Reading a nanobody against a DUF6818 domain, one variant at a time

The target is a DUF6818 domain-containing protein from Phytophthora, and the binder is a nanobody.

Target sequence: MVQRGRRAGYHNYSVNEQMLLCTVAAEVKPLGRNMWEEVALEYNSRRGRSWLERDYDSLRRKFRNLYGKTKPTGNNDGFPPKLRPIALAHEVQYAIEMKGGAHVA
Starting nanobody sequence: QVQLVETGGGLVQPGGSLRLSCTASGFTLRFYETTWYRQAPGKQRELVAVIRPITGRTNYTDSVRGRFTISRDNTKNMVYLQMNSLKPEDTAVYYCNVDNSSSWGQGTQVTVSS

Folding the sequences together gives this model.
């Protein structure tokens, strides 16, 4: 029995949790710790009833883990569900960096 | 270079409809918050409608709620503002903007007149 989502070599985040995290990260576009606290507030307000509440540091580290993986190539329509959060995280991280660079540039 | 191009404005009678389009060059609108603003001569620019990234959650200023609809077509990389039941008070130059940037396009003129 996989209790609390800790078995089978996967991280504690389900695909749906990862998708919500990427969506909230795209909305907030966090550039620092205070903005990751905003991500945490929004994520937890929209999480599924059975999902664990996550603090900002867990969310930030999971997001970094997602965009640190090899970017899937090809058509978004063909991605297996497990790869969709990874692909999304790469696009969202690019948008976050553009926000920071647009401000400086 | 960020460029936003607004199109679809025109002259229309009260009660008429128009659809405005916002096209971005060099980036994908799906990952940014897009906001329609409008500005009449001599007045401050005001928010009209917003669509959030990814899921496309929307919000509207009270004076247009129920009459205007913001939407995004991710395939065409375009955001639209469908404006129905137009009133003379809707006369303005309409602008789209992403993530509250300081970069503005030329806008598109909407004139509602008898």
């Amino acid at each position: 029995m996989v209790q609390r989502g800790r078995r089978a070599g996967y991280h504690n985040y389900s695909v749906n949790e990862q998708m919500l995290l990427c969506t909230v990260a795209a909305e907030v576009k966090p550039l620092g710790r205070n903005m990751w606290e905003e991500v945490a507030l929004e994520y937890n307000s929209r999480r599924g009833r059975s999902w664990l509440e996550r603090d900002y540091d867990s969310l930030r580290r999971k997001f970094r883990n997602l965009y640190g993986k090899t970017k899937p190539t090809g058509n978004n329509d063909g991605f297996p569900p497990k790869l969709r959060p990874i692909a999304l995280a790469h696009e969202v991280q690019y948008a976050i960096e553009m926000k920071g660079g647009a401000h400086v540039a | 270079q960020v460029q936003l191009v607004e199109t679809g404005g025109g002259l229309v009678q009260p009660g008429g409809s128009l659809r405005l389009s916002c096209t971005a060059s060099g980036f994908t609108l799906r990952f940014y918050e897009t906001t329609w603003y409008r500005q009449a001569p001599g007045k401050q620019r005001e928010l009209v409608a917003v669509i959030r990234p990814i899921t496309g959650r929307t919000n509207y200023t009270d004076s247009v709620r129920g009459r205007f609809t913001i939407s995004r077509d991710n395939t065409k990389n375009m955001v639209y503002l469908q404006m129905n039941s137009l009133k003379p008070e809707d006369t303005a130059v309409y602008y789209c903007n992403v993530d509250n940037s300081s970069s503005w396009g030329q806008g598109t003129q909407v004139t509602v007149s008898s």

Every structure here is a computer model and every binding effect a prediction drawn from such models; nothing was measured.

The first variant is Pro53Met, in CDR2 of the binder (residues are numbered sequentially along each chain). It is compared with the incumbent, meaning the best design so far, which at this point is the starting design. There, Pro53 rests against the target's Ala26 and Glu27. With methionine, predicted binding is much weaker, and the incumbent stays. The model no longer places the binder with confidence, so no new contacts can be read. Methionine is bulkier and more flexible than proline, which may suit this close contact poorly.

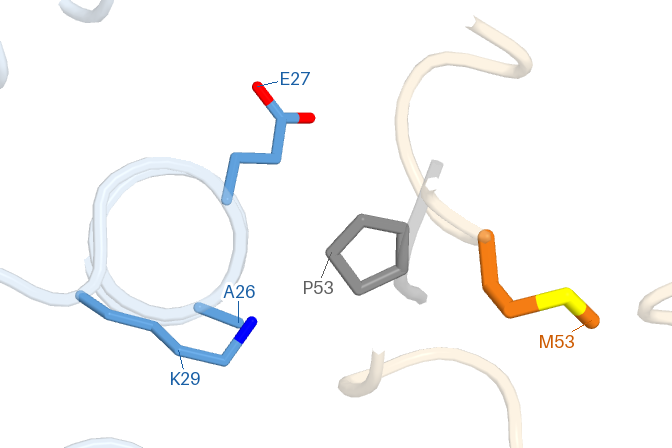
Close-up of Pro53Met, with the old side chain in gray, the new one in orange and the target's Ala26, Glu27 and Lys29 in blue. Each close-up shows one of several predicted models, with close polar atoms joined by dashes; the text follows the consensus of the predictions, so the two can differ.

Next comes Phe31Asn, in CDR1. Phe31 does two jobs in the incumbent: its backbone hydrogen-bonds to the target's Lys29, and its ring packs against Leu88 and Glu91. The variant's predicted binding is much weaker, so phenylalanine is kept. The modelled complex loses its well-defined arrangement. A likely reason is that asparagine, small and polar, cannot replace the ring's greasy surface beside Leu88.

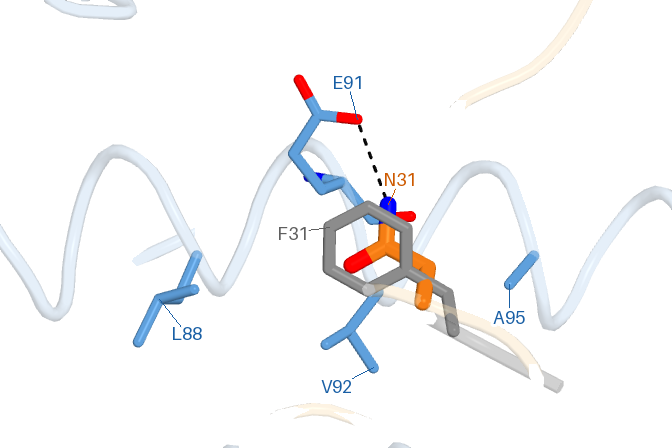
Close-up of Phe31Asn, with the target's Leu88, Glu91, Val92 and Ala95.

The neighboring residue is changed in Tyr32Glu. Tyr32, also in CDR1, lies against the target's Lys29 and Ala95. A negative charge near a lysine might look attractive on paper. Yet predicted binding is much weaker than the incumbent's, which is retained, and the model gives no reliable placement for Glu32. Perhaps the aromatic surface lost here matters more than the charge gained.

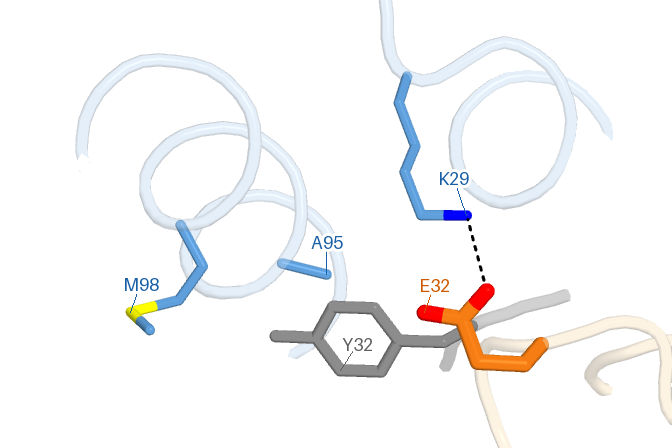
Close-up of Tyr32Glu, with the target's Lys29, Ala95 and Met98.

Tyr32Phe + Arg52Tyr makes two changes at once. The first removes only the hydroxyl from the tyrosine that touches Lys29 and Ala95. The second replaces a CDR2 arginine that forms a salt bridge with the target's Glu27 while sitting near the like-charged Arg46. Predicted binding is weaker, though the drop is less severe than for the variants above, and the incumbent carries on. The new contacts cannot be read with confidence. Losing the positive charge opposite Glu27 is a plausible cost, but the pair does not show how much each change contributes.

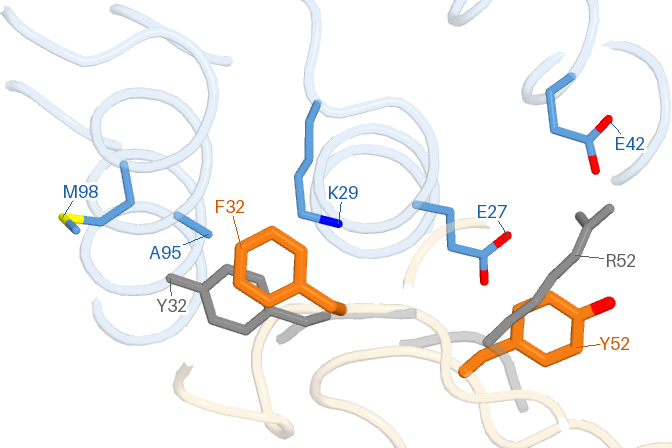
Close-up of Tyr32Phe + Arg52Tyr, with the target's Lys29, Ala95, Met98, Glu27 and Glu42.

Ile54Glu returns to CDR2. Ile54 packs against the target's Thr23 and Ala26. With glutamate there, predicted binding is much weaker and the change is dropped. The interface is no longer modelled dependably. Placing a charged side chain where a hydrophobic one was packed probably carries a penalty.

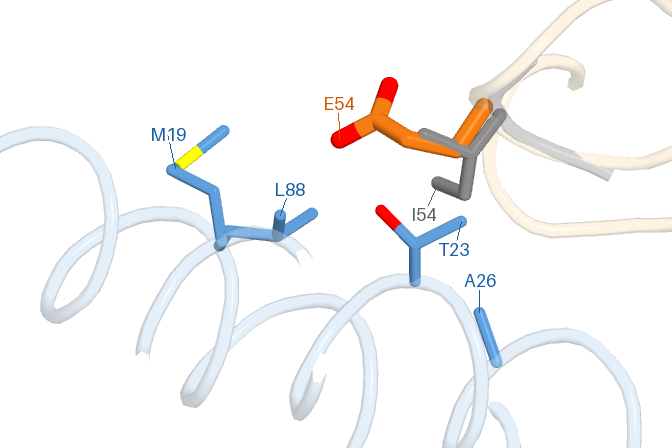
Close-up of Ile54Glu, with the target's Met19, Thr23, Ala26 and Leu88.

Asp99Gln tests CDR3. In the incumbent, Asp99 packs against the target's Lys29 and forms a salt bridge with it. Glutamine is polar but uncharged. Predicted binding is much weaker, so aspartate remains. The variant yields no trustworthy pose, but the lost negative charge is a reasonable suspect, since a neutral side chain cannot form that salt bridge.

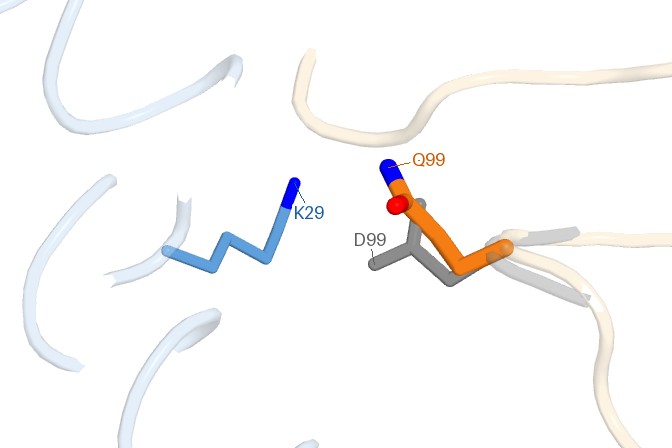
Close-up of Asp99Gln, laid onto the incumbent's pose, with the target's Lys29.

Tyr32Leu + Arg57Tyr pairs a CDR1 change with one in CDR2. Tyr32 has its contacts with Lys29 and Ala95, while Arg57 sits near the target's like-charged Arg46. Predicted binding is much weaker, and the incumbent stands. The model cannot settle how this variant would sit. Leucine is hydrophobic but lacks an aromatic ring, which may be part of the problem; the effect of Tyr57 cannot be separated from it.

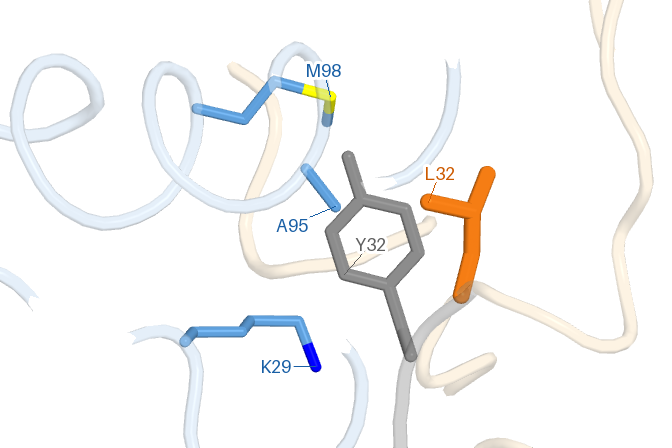
Close-up of the Tyr32Leu change, with the target's Lys29, Ala95 and Met98.

In Tyr32Asn, the same tyrosine, with the same contacts to Lys29 and Ala95, gives way to a small polar residue. Predicted binding is much weaker, and tyrosine stays. Again the position of the new side chain is too uncertain to interpret. The result fits the idea that this spot needs a broad aromatic surface, which asparagine lacks.

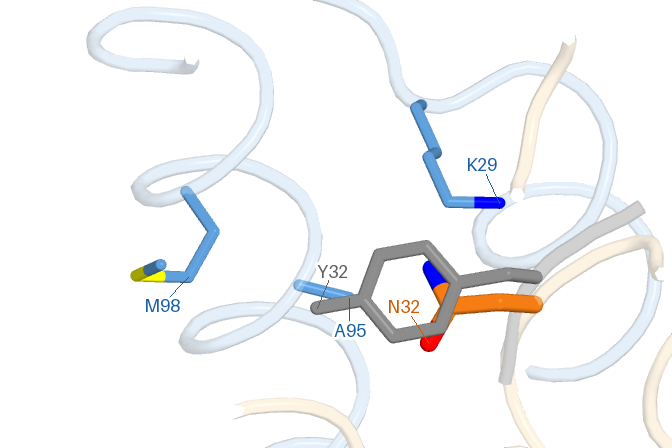
Close-up of Tyr32Asn, with the target's Lys29, Ala95 and Met98.

Tyr32Trp puts a larger aromatic residue at the position that meets Lys29 and Ala95. Predicted binding is stronger, and this variant becomes the new incumbent. Trp32 keeps both contacts and adds the target's Lys99. Nearby, Phe31 gains packing against Val92, while Asp99 no longer packs on Lys29 but keeps its salt bridge. The wider ring system probably helps by covering more of the target.

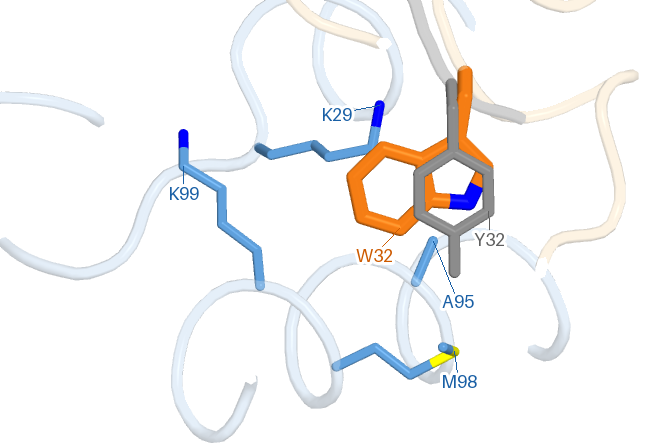
Close-up of Tyr32Trp, with the target's Lys29, Ala95, Met98 and Lys99.

Arg30Glu + Asp99Asn is built on that Trp32 design. Arg30, in CDR1, makes only slight contact with the target's Asn76 and Leu88, whereas Asp99 holds the salt bridge with Lys29. Predicted binding is much weaker, so both original residues are kept. No dependable pose emerges. Asparagine is close to aspartate in size but has no charge, so losing the salt bridge may matter here too, although Arg30Glu could also contribute.

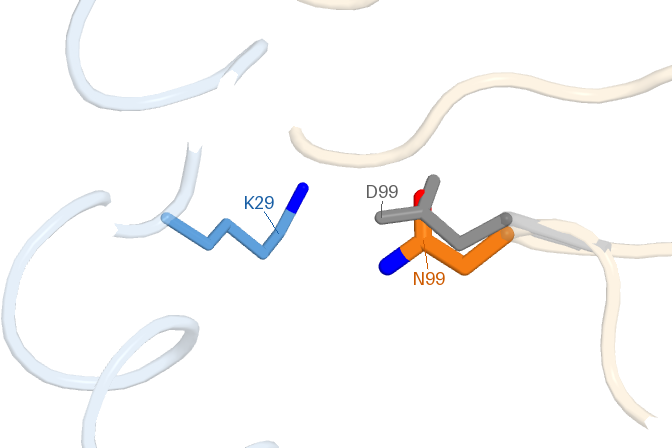
Close-up of the Asp99Asn change, laid onto the incumbent's pose, with the target's Lys29.

Arg52Lys swaps one positive residue for another in CDR2. Arg52 lies close to the target's Arg46 in the incumbent. Predicted binding is weaker, and arginine is retained. Lys52 makes only marginal contact with Glu27; Arg57 now forms a salt bridge with that glutamate, but Phe31 loses its packing on Leu88. Because both side chains are positive, charge alone does not explain the result. The lost Phe31 contact may be part of it.

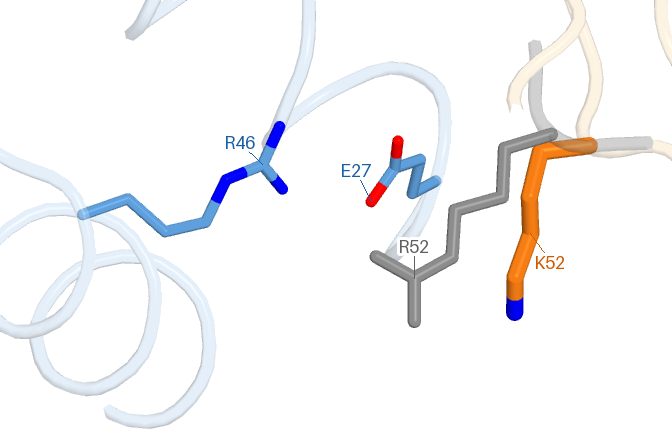
Close-up of Arg52Lys, with the target's Glu27 and Arg46.

Pro53Tyr revisits the proline that touches Ala26 and Glu27, this time with a large aromatic side chain. Predicted binding is much weaker, and proline is kept. The model is not confident about where the variant sits. Tyrosine, like methionine, is bulkier than proline, so limited room is a plausible explanation for both.

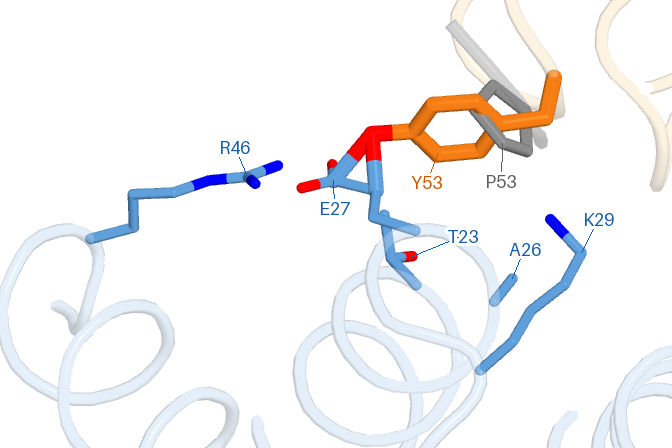
Close-up of Pro53Tyr, with the target's Thr23, Ala26, Glu27, Lys29 and Arg46.

Gly26Leu + Arg52Asp combines a CDR1 change with a charge reversal in CDR2. Gly26 only grazes the target's Met98, and Arg52 sits near Arg46. Predicted binding is much weaker, leaving the incumbent in place. The contacts cannot be read reliably. A negative residue at position 52 could be unwelcome near Glu27, but the pair leaves the contribution of Leu26 unknown.

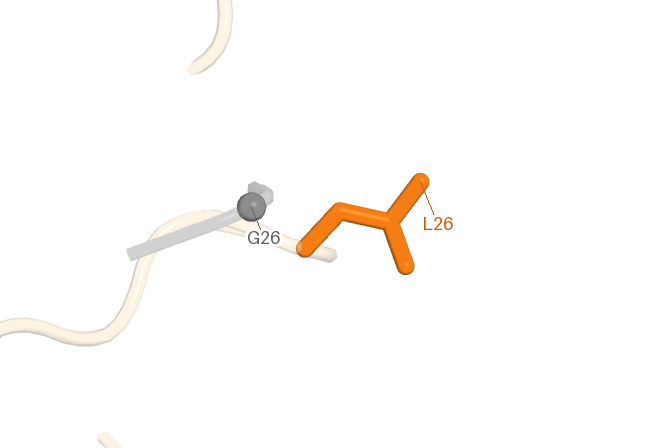
Close-up of the Gly26Leu change, laid onto the incumbent's pose, where no target residue is near enough to be drawn.

Phe27Asp changes a CDR1 residue that has only slight contact with the target's Met98. Predicted binding is much weaker, and phenylalanine stays. The variant has no well-defined modelled interface. A charged group is a poor match for methionine's hydrophobic side chain, but so light a contact does not fully explain so large a loss.

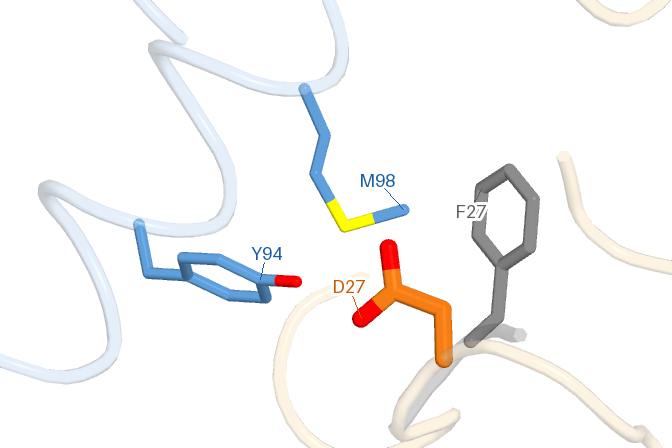
Close-up of Phe27Asp, laid onto the incumbent's pose, with the target's Tyr94 and Met98.

Trp32Tyr + Glu33Asn restores the starting residue at position 32 and changes its neighbor. Trp32 touches Lys29, Ala95 and Lys99; Glu33 has no steady contact with the target. Predicted binding is much stronger, and the variant becomes the incumbent. Tyr32 returns to Lys29 and Ala95, while the side chain of Asn33 hydrogen-bonds to the backbone of the target's Glu27. Arg52 now packs on Glu27, and Arg57 forms salt bridges with Glu27 and Glu42, though Phe31 loses Val92.

Here the two changes can be untangled. With Tyr32 restored, this design differs from the starting one only at position 33, and it is predicted to outperform the Trp32 design that had itself improved on the start. The gain therefore belongs to Glu33Asn. Replacing a negative side chain with a neutral polar one near an acidic residue probably helps.

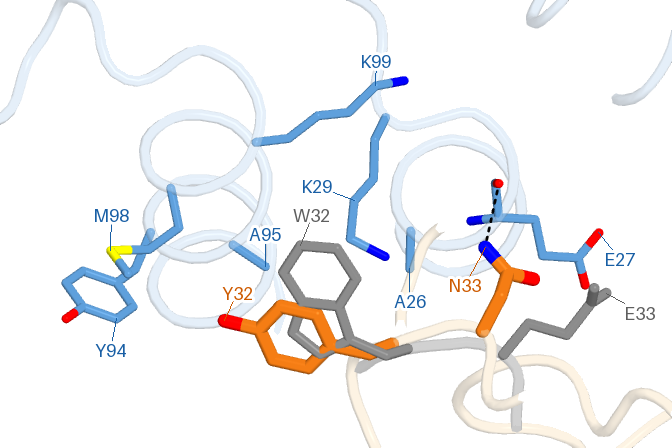
Close-up of Trp32Tyr + Glu33Asn, with the target's Ala26, Glu27, Lys29, Tyr94, Ala95, Met98 and Lys99.

Tyr32Trp + Arg57Tyr brings tryptophan back, now beside Asn33, and replaces Arg57. Tyr32 touches Lys29 and Ala95. Arg57 has its salt bridges with Glu27 and Glu42, but also packs against the like-charged Arg46. Predicted binding is stronger, and both changes are adopted. Trp32 reaches Lys29, Ala95, Met98 and Lys99, Phe27 packs on Met98, and Asp99 gains a salt bridge with Lys99. On the other side of the ledger, Tyr57 has no steady target contact and Ile54 loses Thr23. Trp32's broader contact is a likely contributor, consistent with its earlier gain alone; the effect of Tyr57 remains unresolved.

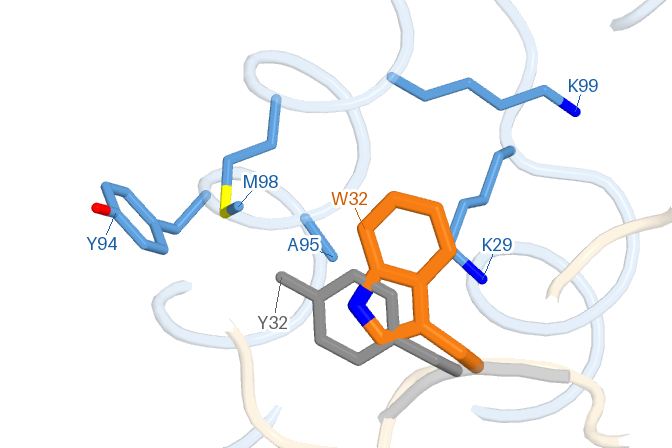
Close-up of the Tyr32Trp change, with the target's Lys29, Tyr94, Ala95, Met98 and Lys99.

This last variant is the best design overall, with much stronger predicted binding than the starting nanobody. It differs from the start by Tyr32Trp, Glu33Asn and Arg57Tyr.

Final nanobody sequence: QVQLVETGGGLVQPGGSLRLSCTASGFTLRFWNTTWYRQAPGKQRELVAVIRPITGYTNYTDSVRGRFTISRDNTKNMVYLQMNSLKPEDTAVYYCNVDNSSSWGQGTQVTVSS

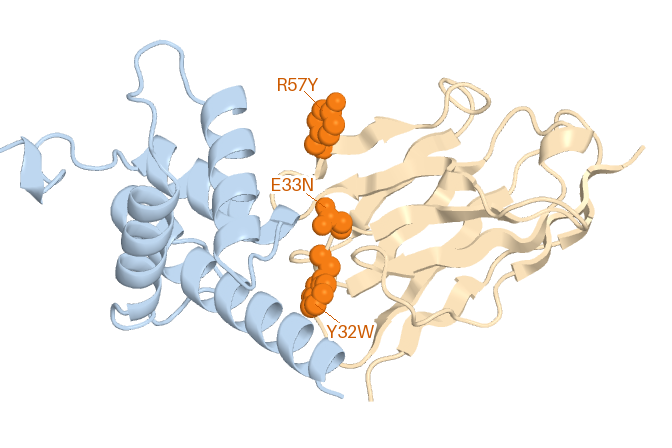
The whole final complex, with the target in pale blue, the binder in pale orange and the side chains that differ from the start as orange spheres.

What does this target want from a binder? In CDR1, the predictions favor a broad aromatic residue at position 32, with tryptophan ahead of tyrosine, to cover Lys29, Ala95, Met98 and Lys99. Glutamate and asparagine fare badly there; leucine and phenylalanine were tried only alongside other changes. Phenylalanine is favored at position 31 over asparagine, and at position 27 over aspartate. At position 33, a neutral, hydrogen-bonding asparagine is strongly preferred to glutamate.

In CDR2, the predictions favor compact proline at position 53, where both bulkier replacements do poorly, and hydrophobic isoleucine rather than glutamate at position 54. Arginine suits position 52, where it forms salt bridges with Glu27 and Glu42 in the final model. Lysine is weaker despite its matching charge, and the tyrosine and aspartate results are clouded by companion changes. Position 57 is less certain: tyrosine appears in the best design, but its own effect was never isolated.

In CDR3, a negative aspartate at position 99 is favored to pair with Lys29 and Lys99. Neutral glutamine does badly, and asparagine points the same way, though only in a pair. Overall, the predictions favor aromatic surface around the lysines, negative charge from CDR3 toward them, and positive charge from CDR2 toward the glutamates. They advise against extra bulk at position 53 and against acidic side chains at the CDR1 and CDR2 positions where those were tested alone. Whether any of these designs truly binds remains unknown.